# A minibinder against a lactate/malate dehydrogenase domain protein

The binder covered a largely hydrophobic, mostly helical surface of a lactate/malate dehydrogenase C-terminal domain-containing protein from Mesocestoides corti. This patch joined the N-terminal helix, a central helix and the C-terminal end of the target sequence.

Target sequence: MVVDIMAYIAWRLSGFPRNRVFGIGTILESAAFRVSIGQKLSISPHTIEGCVLGEHGPNSVPIFSSVVCGSTRIRKVYPSFGTEKDNEGYEKIPENVDTNIRFINKHKGSCSWSLGLIVCHICEVILNDGNIILPLSTHAKVKSSENYSRFSTTNVPGIDKDIFISLPCLVNSNGVRGVMFQDLADDEKDKLYKSAKEIETLILSIDW

Starting binder, 77 residues: SYLERMTLAFLRSKNKVGAAYALYKAPETIILEEASKRPKLRKKLAKLYGLTEEEFLEKVEKKVEEMLEDIEYFENN

The two are predicted to dock like this:
């Protein structure tokens, strides 16, 4: 949550257009999410598509409904994947990652190597105009752009707000160019709405 | 600006990962330092970090020192 609030404050104080301001978002959580799934399935994380969205921190939202392995959506063959009725324990993956990151940040900075690699990648994408999609903390209020309006996030109830929150962002040399459309399971929509509401409450409480 | 110096240091550095982490931290440090000058915003941020205002100002001062050290280091390495 602090990362998302700080991105909003940076946008308000810098005067930069919103496409040039973003937070690191949930990239690390998303990578750990894929690694943890790969470990439970005994396959390489590289074959897994999946992400974590929402606020940066303990209330991040792992998107189990869209996890794909080998062109197959996992919930198609395992409908309880990541639900409360899942007896394989996949629902605990986000807690372990978040707890570990929070513990390290509180006591040391031992995540610095992983963050350095991620930032290198982001910098390379921006410098080389790479046009990739990353779960970054971005301004959530919808704004149409000519070539990227199809990536606007107007279909997730309650997150078209004056906030920063982690969403799947198209990134190139002009910064965040759009947000990928998300079709989420109902419980995931609810969690993302709650995450957005918590961020909004904090932002509205700021005295400028 | 400090961001321009850190960006150039990153582009020139042999230790790209280390310089990238320093570049990642610099925008937050700059915004915290600017925010610390505004009494209302300082109070809100201190509460958000779970700190007193004095502890928050000390945190910001330490972050600025670390950023300046990082900039000098990666400019020369």
């Amino acid at each position: 949550m602090v990362v998302d609030i700080m991105a909003y404050i940076a946008w308000r104080l810098s005067g930069f257009p919103r496409n040039r301001v973003f937070g690191i978002g949930t990239i690390l959580e998303s990578a750990a999410f894929r690694v943890s799934i790969g470990q439970k399935l005994s396959i390489s994380p590289h074959t897994i598509e999946g992400c974590v969205l929402g606020e940066h921190g303990p209330n991040s939202v792992p998107i189990f409904s869209s996890v794909v392995c080998g062109s197959t959506r996992i919930r198609k063959v395992y409908p309880s994947f990541g639900t409360e009725k899942d007896n394989e324990g996949y629902e605990k993956i986000p807690e372990n990652v978040d707890t570990n990151i929070r513990f390290i940040n509180k006591h040391k900075g031992s995540c610095s190597w992983s963050l350095g690699l991620i930032v290198c990648h982001i910098c390379e994408v921006i410098l080389n105009d790479g046009n990739i999609i990353l779960p970054l903390s971005t301004h959530a209020k919808v704004k149409s752009s000519e070539n990227y309006s199809r990536f606007s996030t107007t279909n997730v109830p309650g997150i078209d707000k004056d906030i920063f929150i982690s969403l799947p962002c198209l990134v190139n040399s002009n910064g965040v160019r759009g947000v990928m459309f998300q079709d989420l399971a109902d419980d995931e929509k609810d969690k993302l709405y709650k995450s957005a509401k918590e961020i909004e409450t904090l932002i509205l409480s700021i005295d400028w | 600006s400090y961001l321009e110096r850190m960006t150039l240091a990153f582009l020139r550095s042999k230790n790209k990962v280390g310089a990238a982490y320093a570049l990642y931290k610099a925008p937050e440090t700059i915004i915290l330092e600017e925010a610390s000058k505004r009494p209302k915003l300082r109070k809100k941020l201190a509460k958000l970090y779970g700190l007193t205002e004095e502890e928050f100002l000390e945190k910001v001062e330490k972050k600025v020192e670390e950023m300046l050290e990082d900039i000098e280091y990666f400019e020369n390495n």

All structures and binding outcomes here were computed, and none was measured. In each round, a script made changes to the template, the best design up to that point, and the variant was compared with it. Changed residues always belong to the binder.

## Round 1: V17E, L48I, Y49F

V17, in helix 2, lay against target W113, G116 and L117. In helix 3, L48 touched target V2 and I5, and Y49 touched V2.

The variant ranked worse and was dropped. E17 kept only target L117, I48 grazed V2, and F49 stayed on V2. Binder K40 gained a salt bridge to target D207, but placing a carboxylate on a nonpolar patch may have cost more.

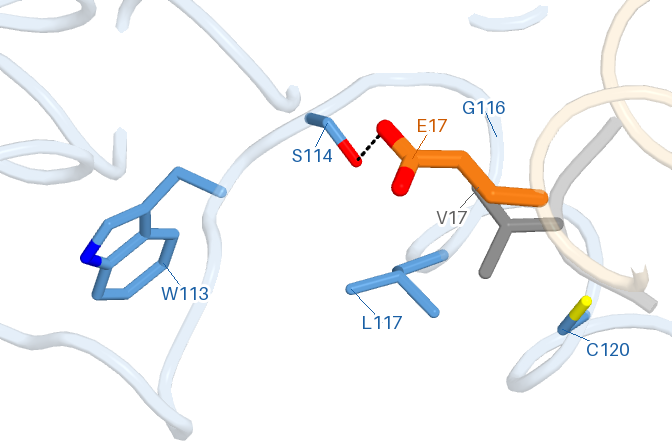
V17E beside target W113, G116 and L117, with the old side chain gray, the new one orange and target residues blue. In every panel, a dashed line is a polar contact in that particular model; the text counts only contacts that most of the models share.

## Round 2: Y21E, I31M

Both positions lay in helix 2. Y21 rested on target S112 and L115, and I31 on target M6, I9, A10 and L13.

Predicted binding was far weaker, with no reliable pose to inspect. Trading an aromatic ring for a charge beside target L115 was a plausible cause, though the longer, more flexible methionine could also have contributed.

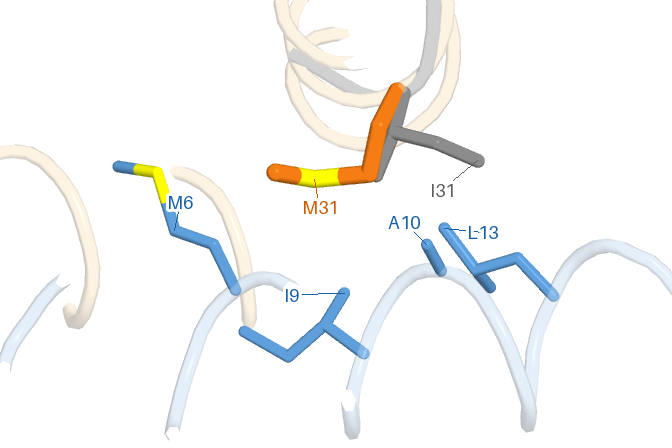
I31M with target M6, I9, A10 and L13.

## Round 3: F10D, L23M, Y24N, K44Q

F10, in helix 1, covered target C120 and C123, the latter also brushed by L23. Y24 met target I24 and V119, and K44 hydrogen-bonded to target S205.

This design ranked far worse and could not be placed confidently. Two aromatic rings had become small polar groups, which probably removed much of the hydrophobic cover over the target's central helix.

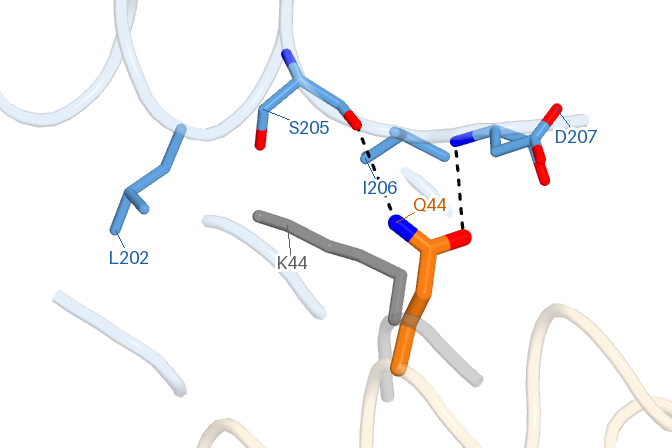
K44Q near target L202, S205, I206 and D207.

## Round 4: E28H, I31V, L45K, Y49L

All four faced the target's N-terminal helix: E28 grazed M6, I31 sat among M6, I9, A10 and L13, L45 touched I9, and Y49 touched V2.

A much weaker binder was expected, and its position was uncertain. Lysine facing the hydrocarbon of target I9 was one suspect, but no change was isolated.

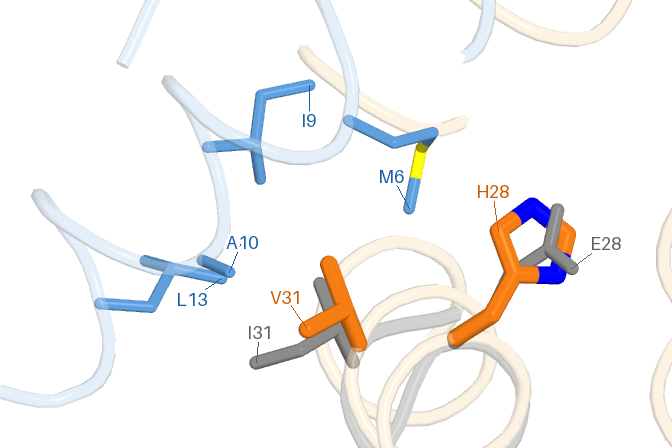
I31V and E28H laid onto the earlier design's pose, with target M6, I9, A10 and L13.

## Round 5: I31V, L48I, K63R, E65K

I31 had contacted target M6, I9, A10 and L13, and L48 target V2 and I5. K63 and E65, in helix 4, had no lasting contact with the target.

The variant was predicted to bind more tightly and became the template. V31 kept target M6, I9 and A10, I48 moved onto target L202, and R63 and K65 stayed off the interface. The branched side chains may have fitted better, although the credit could not be divided. Valine at 31 was evidently acceptable, pointing to the other changes in round 4.

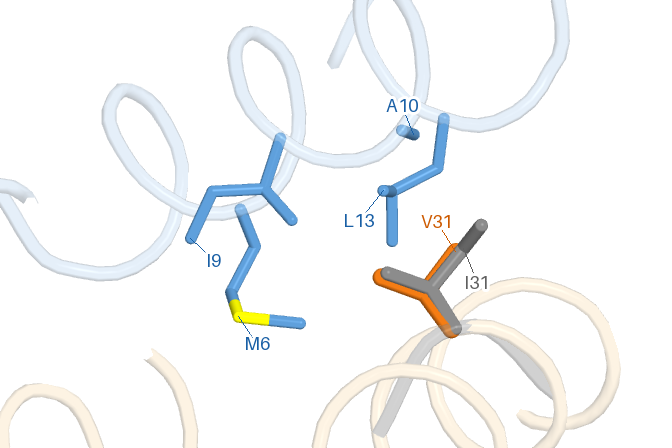
I31V with target M6, I9, A10 and L13.

## Round 6: V17I, Y24K, E28D, I48V

V17 sat on target W113, G116 and L117, and Y24 on target I24, L115 and V119. E28 skimmed target M6, while I48 met target L202.

The ranking was about the same, so the template stayed. I17, D28 and V48 preserved their predecessors' contacts. K24 retained only target V119, perhaps through its aliphatic stem, suggesting that a ring was not essential there.

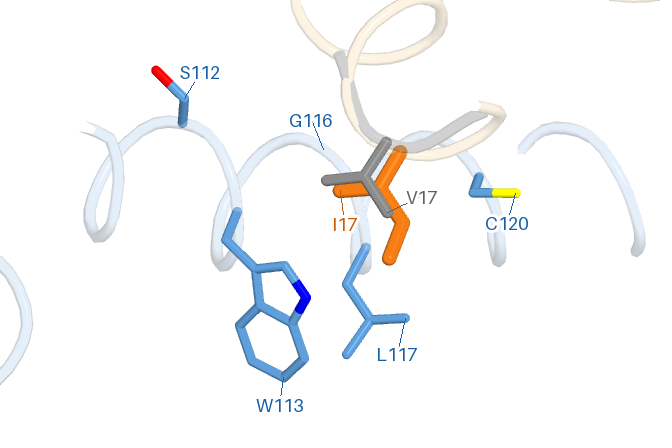
V17I beside target W113, G116 and L117.

## Round 7: Y2R, F10L, V17E, Y24G

Y2 had no regular target partner. F10 covered target C120 and C123, V17 target W113, G116 and L117, and Y24 target I24, L115 and V119.

Binding was predicted to be much weaker. R2 remained off the interface, L10 made no stable contact, E17 held only target L117, and G24 scarcely reached V119. Binder A20 also lost target G116. Thinner packing along the central helix likely explained the drop.

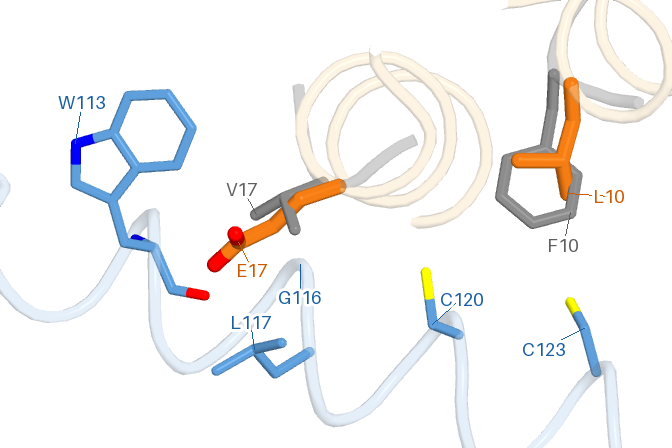
V17E and F10L with target W113, G116, L117, C120 and C123.

## Round 8: F10L, L41H

F10 lay over target C120 and C123, and L41, in helix 3, packed against target I9 and W208.

The pair ranked far worse and gave no trustworthy pose. Leucine may have been too short to replace the ring, as round 7 suggested, and histidine brought polarity into a hydrophobic site. Either could have been responsible.

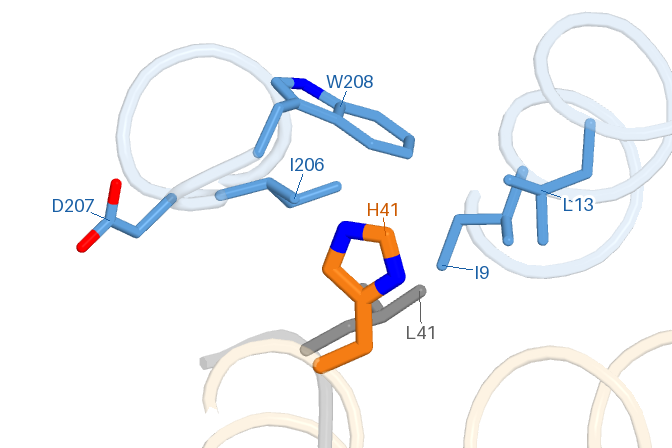
L41H near target I9, L13 and W208.

## Round 9: K16S, V17I, Y21L, E28V

Along helix 2, K16 grazed target C120 and E28 target M6. V17 contacted target W113, G116 and L117, and Y21 target S112 and L115.

Predicted binding hardly changed, and the template was kept. Each new residue retained the same partners, although binder A20 lost target G116 and binder Y24 lost target I24. Leucine apparently supplied enough nonpolar surface at 21.

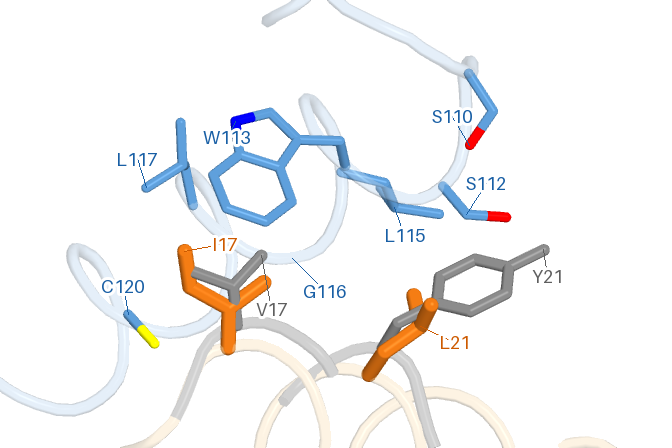
V17I and Y21L with target S112, W113, L115, G116 and L117.

## Round 10: Y21F, K44L

Y21 touched target S112 and L115. K44 lay along target S205 and I206, hydrogen-bonding to the serine.

The result was expected to be a weaker binder. F21 kept both partners, while L44 held only target I206, and binder K40 formed a salt bridge with target D207. The lost hydrogen bond may have mattered, but the missing tyrosine hydroxyl could not be excluded.

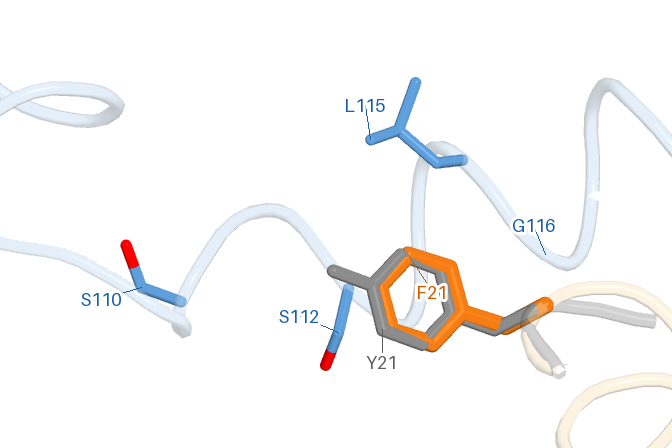
Y21F beside target S112 and L115.

## Round 11: Y21W, E28S, L41Y

Y21 had rested on target S112 and L115, E28 had brushed target M6, and L41 had met target I9 and W208.

The variant ranked far worse, and its placement was unresolved. The larger rings may have crowded the interface. As in round 8, a ring at 41 accompanied a large loss, again alongside other changes.

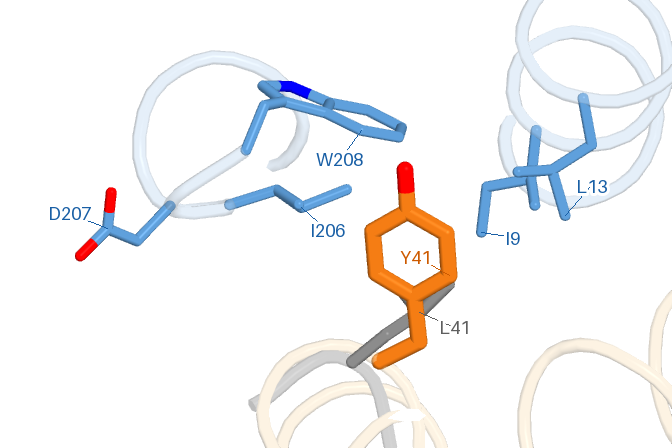
L41Y near target I9, L13 and W208.

## Round 12: K44N, L45V

In helix 3, K44 hydrogen-bonded to target S205 and touched I206, while L45 leaned on target I9.

This pair was predicted to bind more tightly and was carried forward. N44 contacted target I206 and D207 and hydrogen-bonded to the D207 backbone. V45 only skimmed target M6 and I9. Binder L41 exchanged target I9 for L13 and gained a backbone-to-backbone hydrogen bond with D207, and binder K40 reached target W208. The shorter side chains may have let helix 3 settle against the target's C-terminal tail.

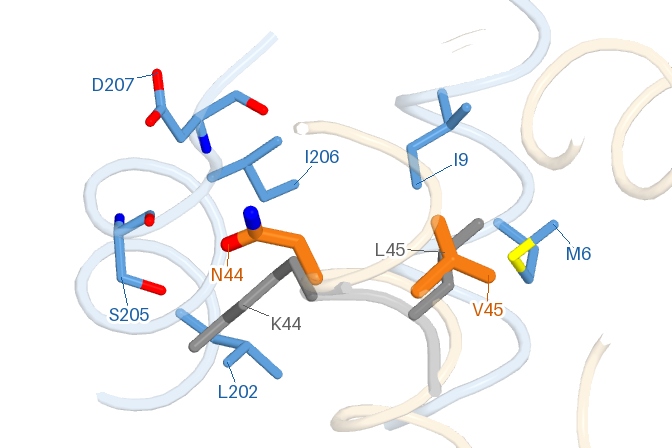
K44N and L45V with target M6, I9, S205, I206 and D207.

## Round 13: L32R, L41M, N44T

L32 touched target M6, L41 target L13 and W208, and N44 target I206 and D207. Both L41 and N44 hydrogen-bonded to the D207 backbone.

A far weaker binder was expected. M41 and T44 preserved those contacts and bonds, but R32 left target M6 and binder K40 lost target W208. Replacing a hydrophobic contact with a charged side chain at 32 was the most visible explanation.

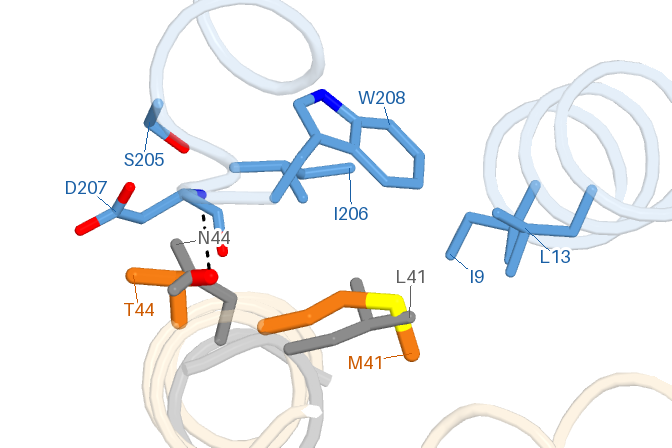
L41M and N44T with target L13, I206, D207 and W208.

## Round 14: V17I, N44A

V17 met target W113, G116 and L117. N44 lay against target I206 and D207, bonded to the latter's backbone.

The design ranked about level with the template, which was retained. I17 kept the same partners, and A44 touched only target I206. The asparagine's hydrogen bond therefore seemed dispensable, weakening the case for it as the source of round 12's gain.

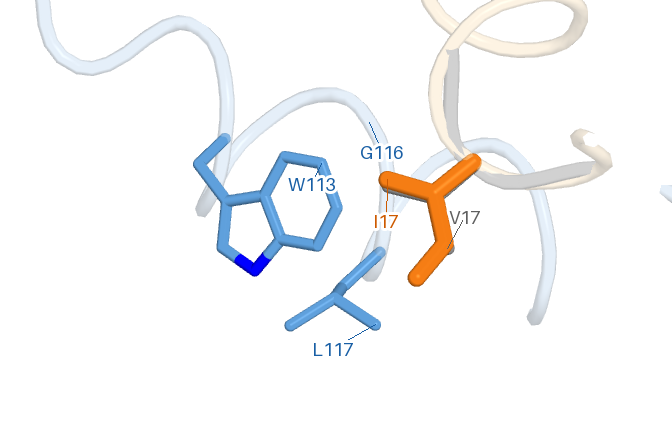
V17I with target W113, G116 and L117.

## Round 15: A20E, L32I, N44F

A20 sat against target G116, V119 and C120, L32 against target M6, and N44 against target I206 and D207.

The variant was predicted to bind far more weakly, and its pose shifted. E20 had no consistent contact, I32 grazed target M6, and F44 met target L202, S205 and I206. Binder L41 and V45 gained packing on target I9 and M6, respectively, but F10 lost target C123 and V17 lost target W113 and G116. Glutamate probably could not fit the alanine's tight, nonpolar space, though F44 may also have moved the binder.

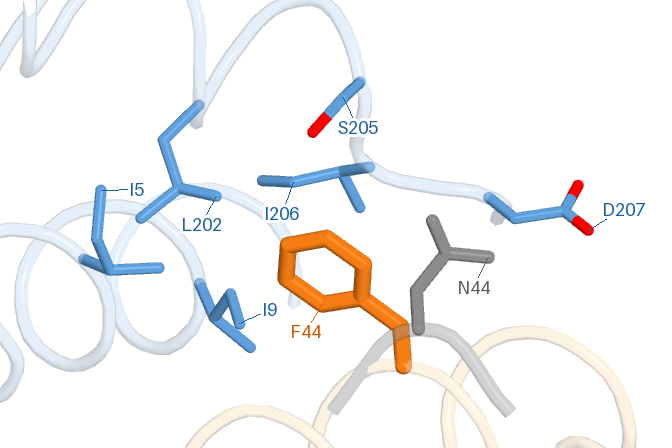
N44F near target L202, S205, I206 and D207.

## Round 16: P27I, N44K, L68E

Neither P27, in helix 2, nor L68, in helix 4, had a steady target partner. N44 contacted target I206 and the D207 backbone.

This combination ranked better and became the template. K44 again hydrogen-bonded to target S205 and touched I206, while I27 and E68 stayed off the interface. Binder L11 gained target L127, R38 gained L13, and L41 regained I9. Meanwhile, binder V31 lost target I9, E34 lost L13, and K40 lost W208. Removing a helix proline might have improved the binder's shape, but the contacts did not single out a cause.

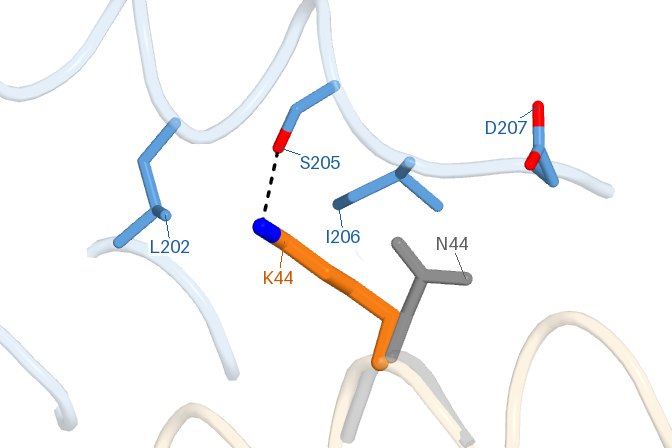
N44K with target S205, I206 and D207.

## Round 17: Y24K, A35D, K44E, Y49D

Y24 covered target I24 and V119, A35 brushed target L13, K44 bonded to target S205, and Y49 met target V2 and M6.

Much weaker binding was predicted, with no dependable pose. Since Y24K had been tolerated in round 6, the new acids were likelier causes: D35 and D49 would have faced hydrophobic residues, and E44 would have neighbored the acidic target D207.

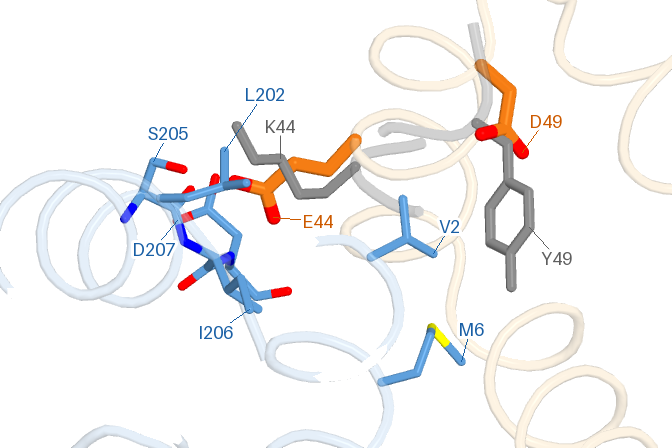
K44E and Y49D laid onto the earlier design's pose, with target V2, M6, S205 and D207.

## The best design

The round 16 template was the best overall. It ranked far better than the start and had a confidently predicted interface. It carried P27I, I31V, L45V, L48I, K63R, E65K and L68E, with position 44 back at lysine.

Final sequence: SYLERMTLAFLRSKNKVGAAYALYKAIETIVLEEASKRPKLRKKVAKIYGLTEEEFLEKVEKRVKEMEEDIEYFENN

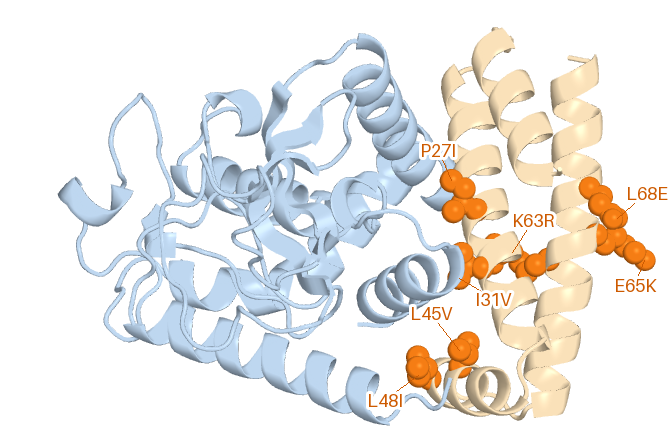
The final complex, with the target pale blue, the binder pale orange and side chains that differ from the start as orange spheres.

## What this target wants

On the target's central helix, the predictions favored phenylalanine at binder position 10 over C123, valine or isoleucine at 17 against W113, G116 and L117, and a small alanine at 20 against V119 and C120. Tyrosine or leucine suited 21, beside target L115. Position 24 kept its tyrosine on target V119, although lysine was tolerated once.

Around the target's N-terminal helix and tail, they favored aliphatic residues: valine at binder 31 and 45, leucine at 32 and 41, and isoleucine at 48, with Y49 covering target V2 and M6. Position 44 was more flexible, accepting lysine bonded to target S205, asparagine or alanine.

The predictions disfavored new charges facing the hydrophobic surface, particularly acids at binder 10, 17, 20, 21, 35 and 49 and basic residues at 32 and 45. Shrinking F10 or putting a ring at 41 also accompanied large losses. Because every round combined changes, each of these preferences remained an inference.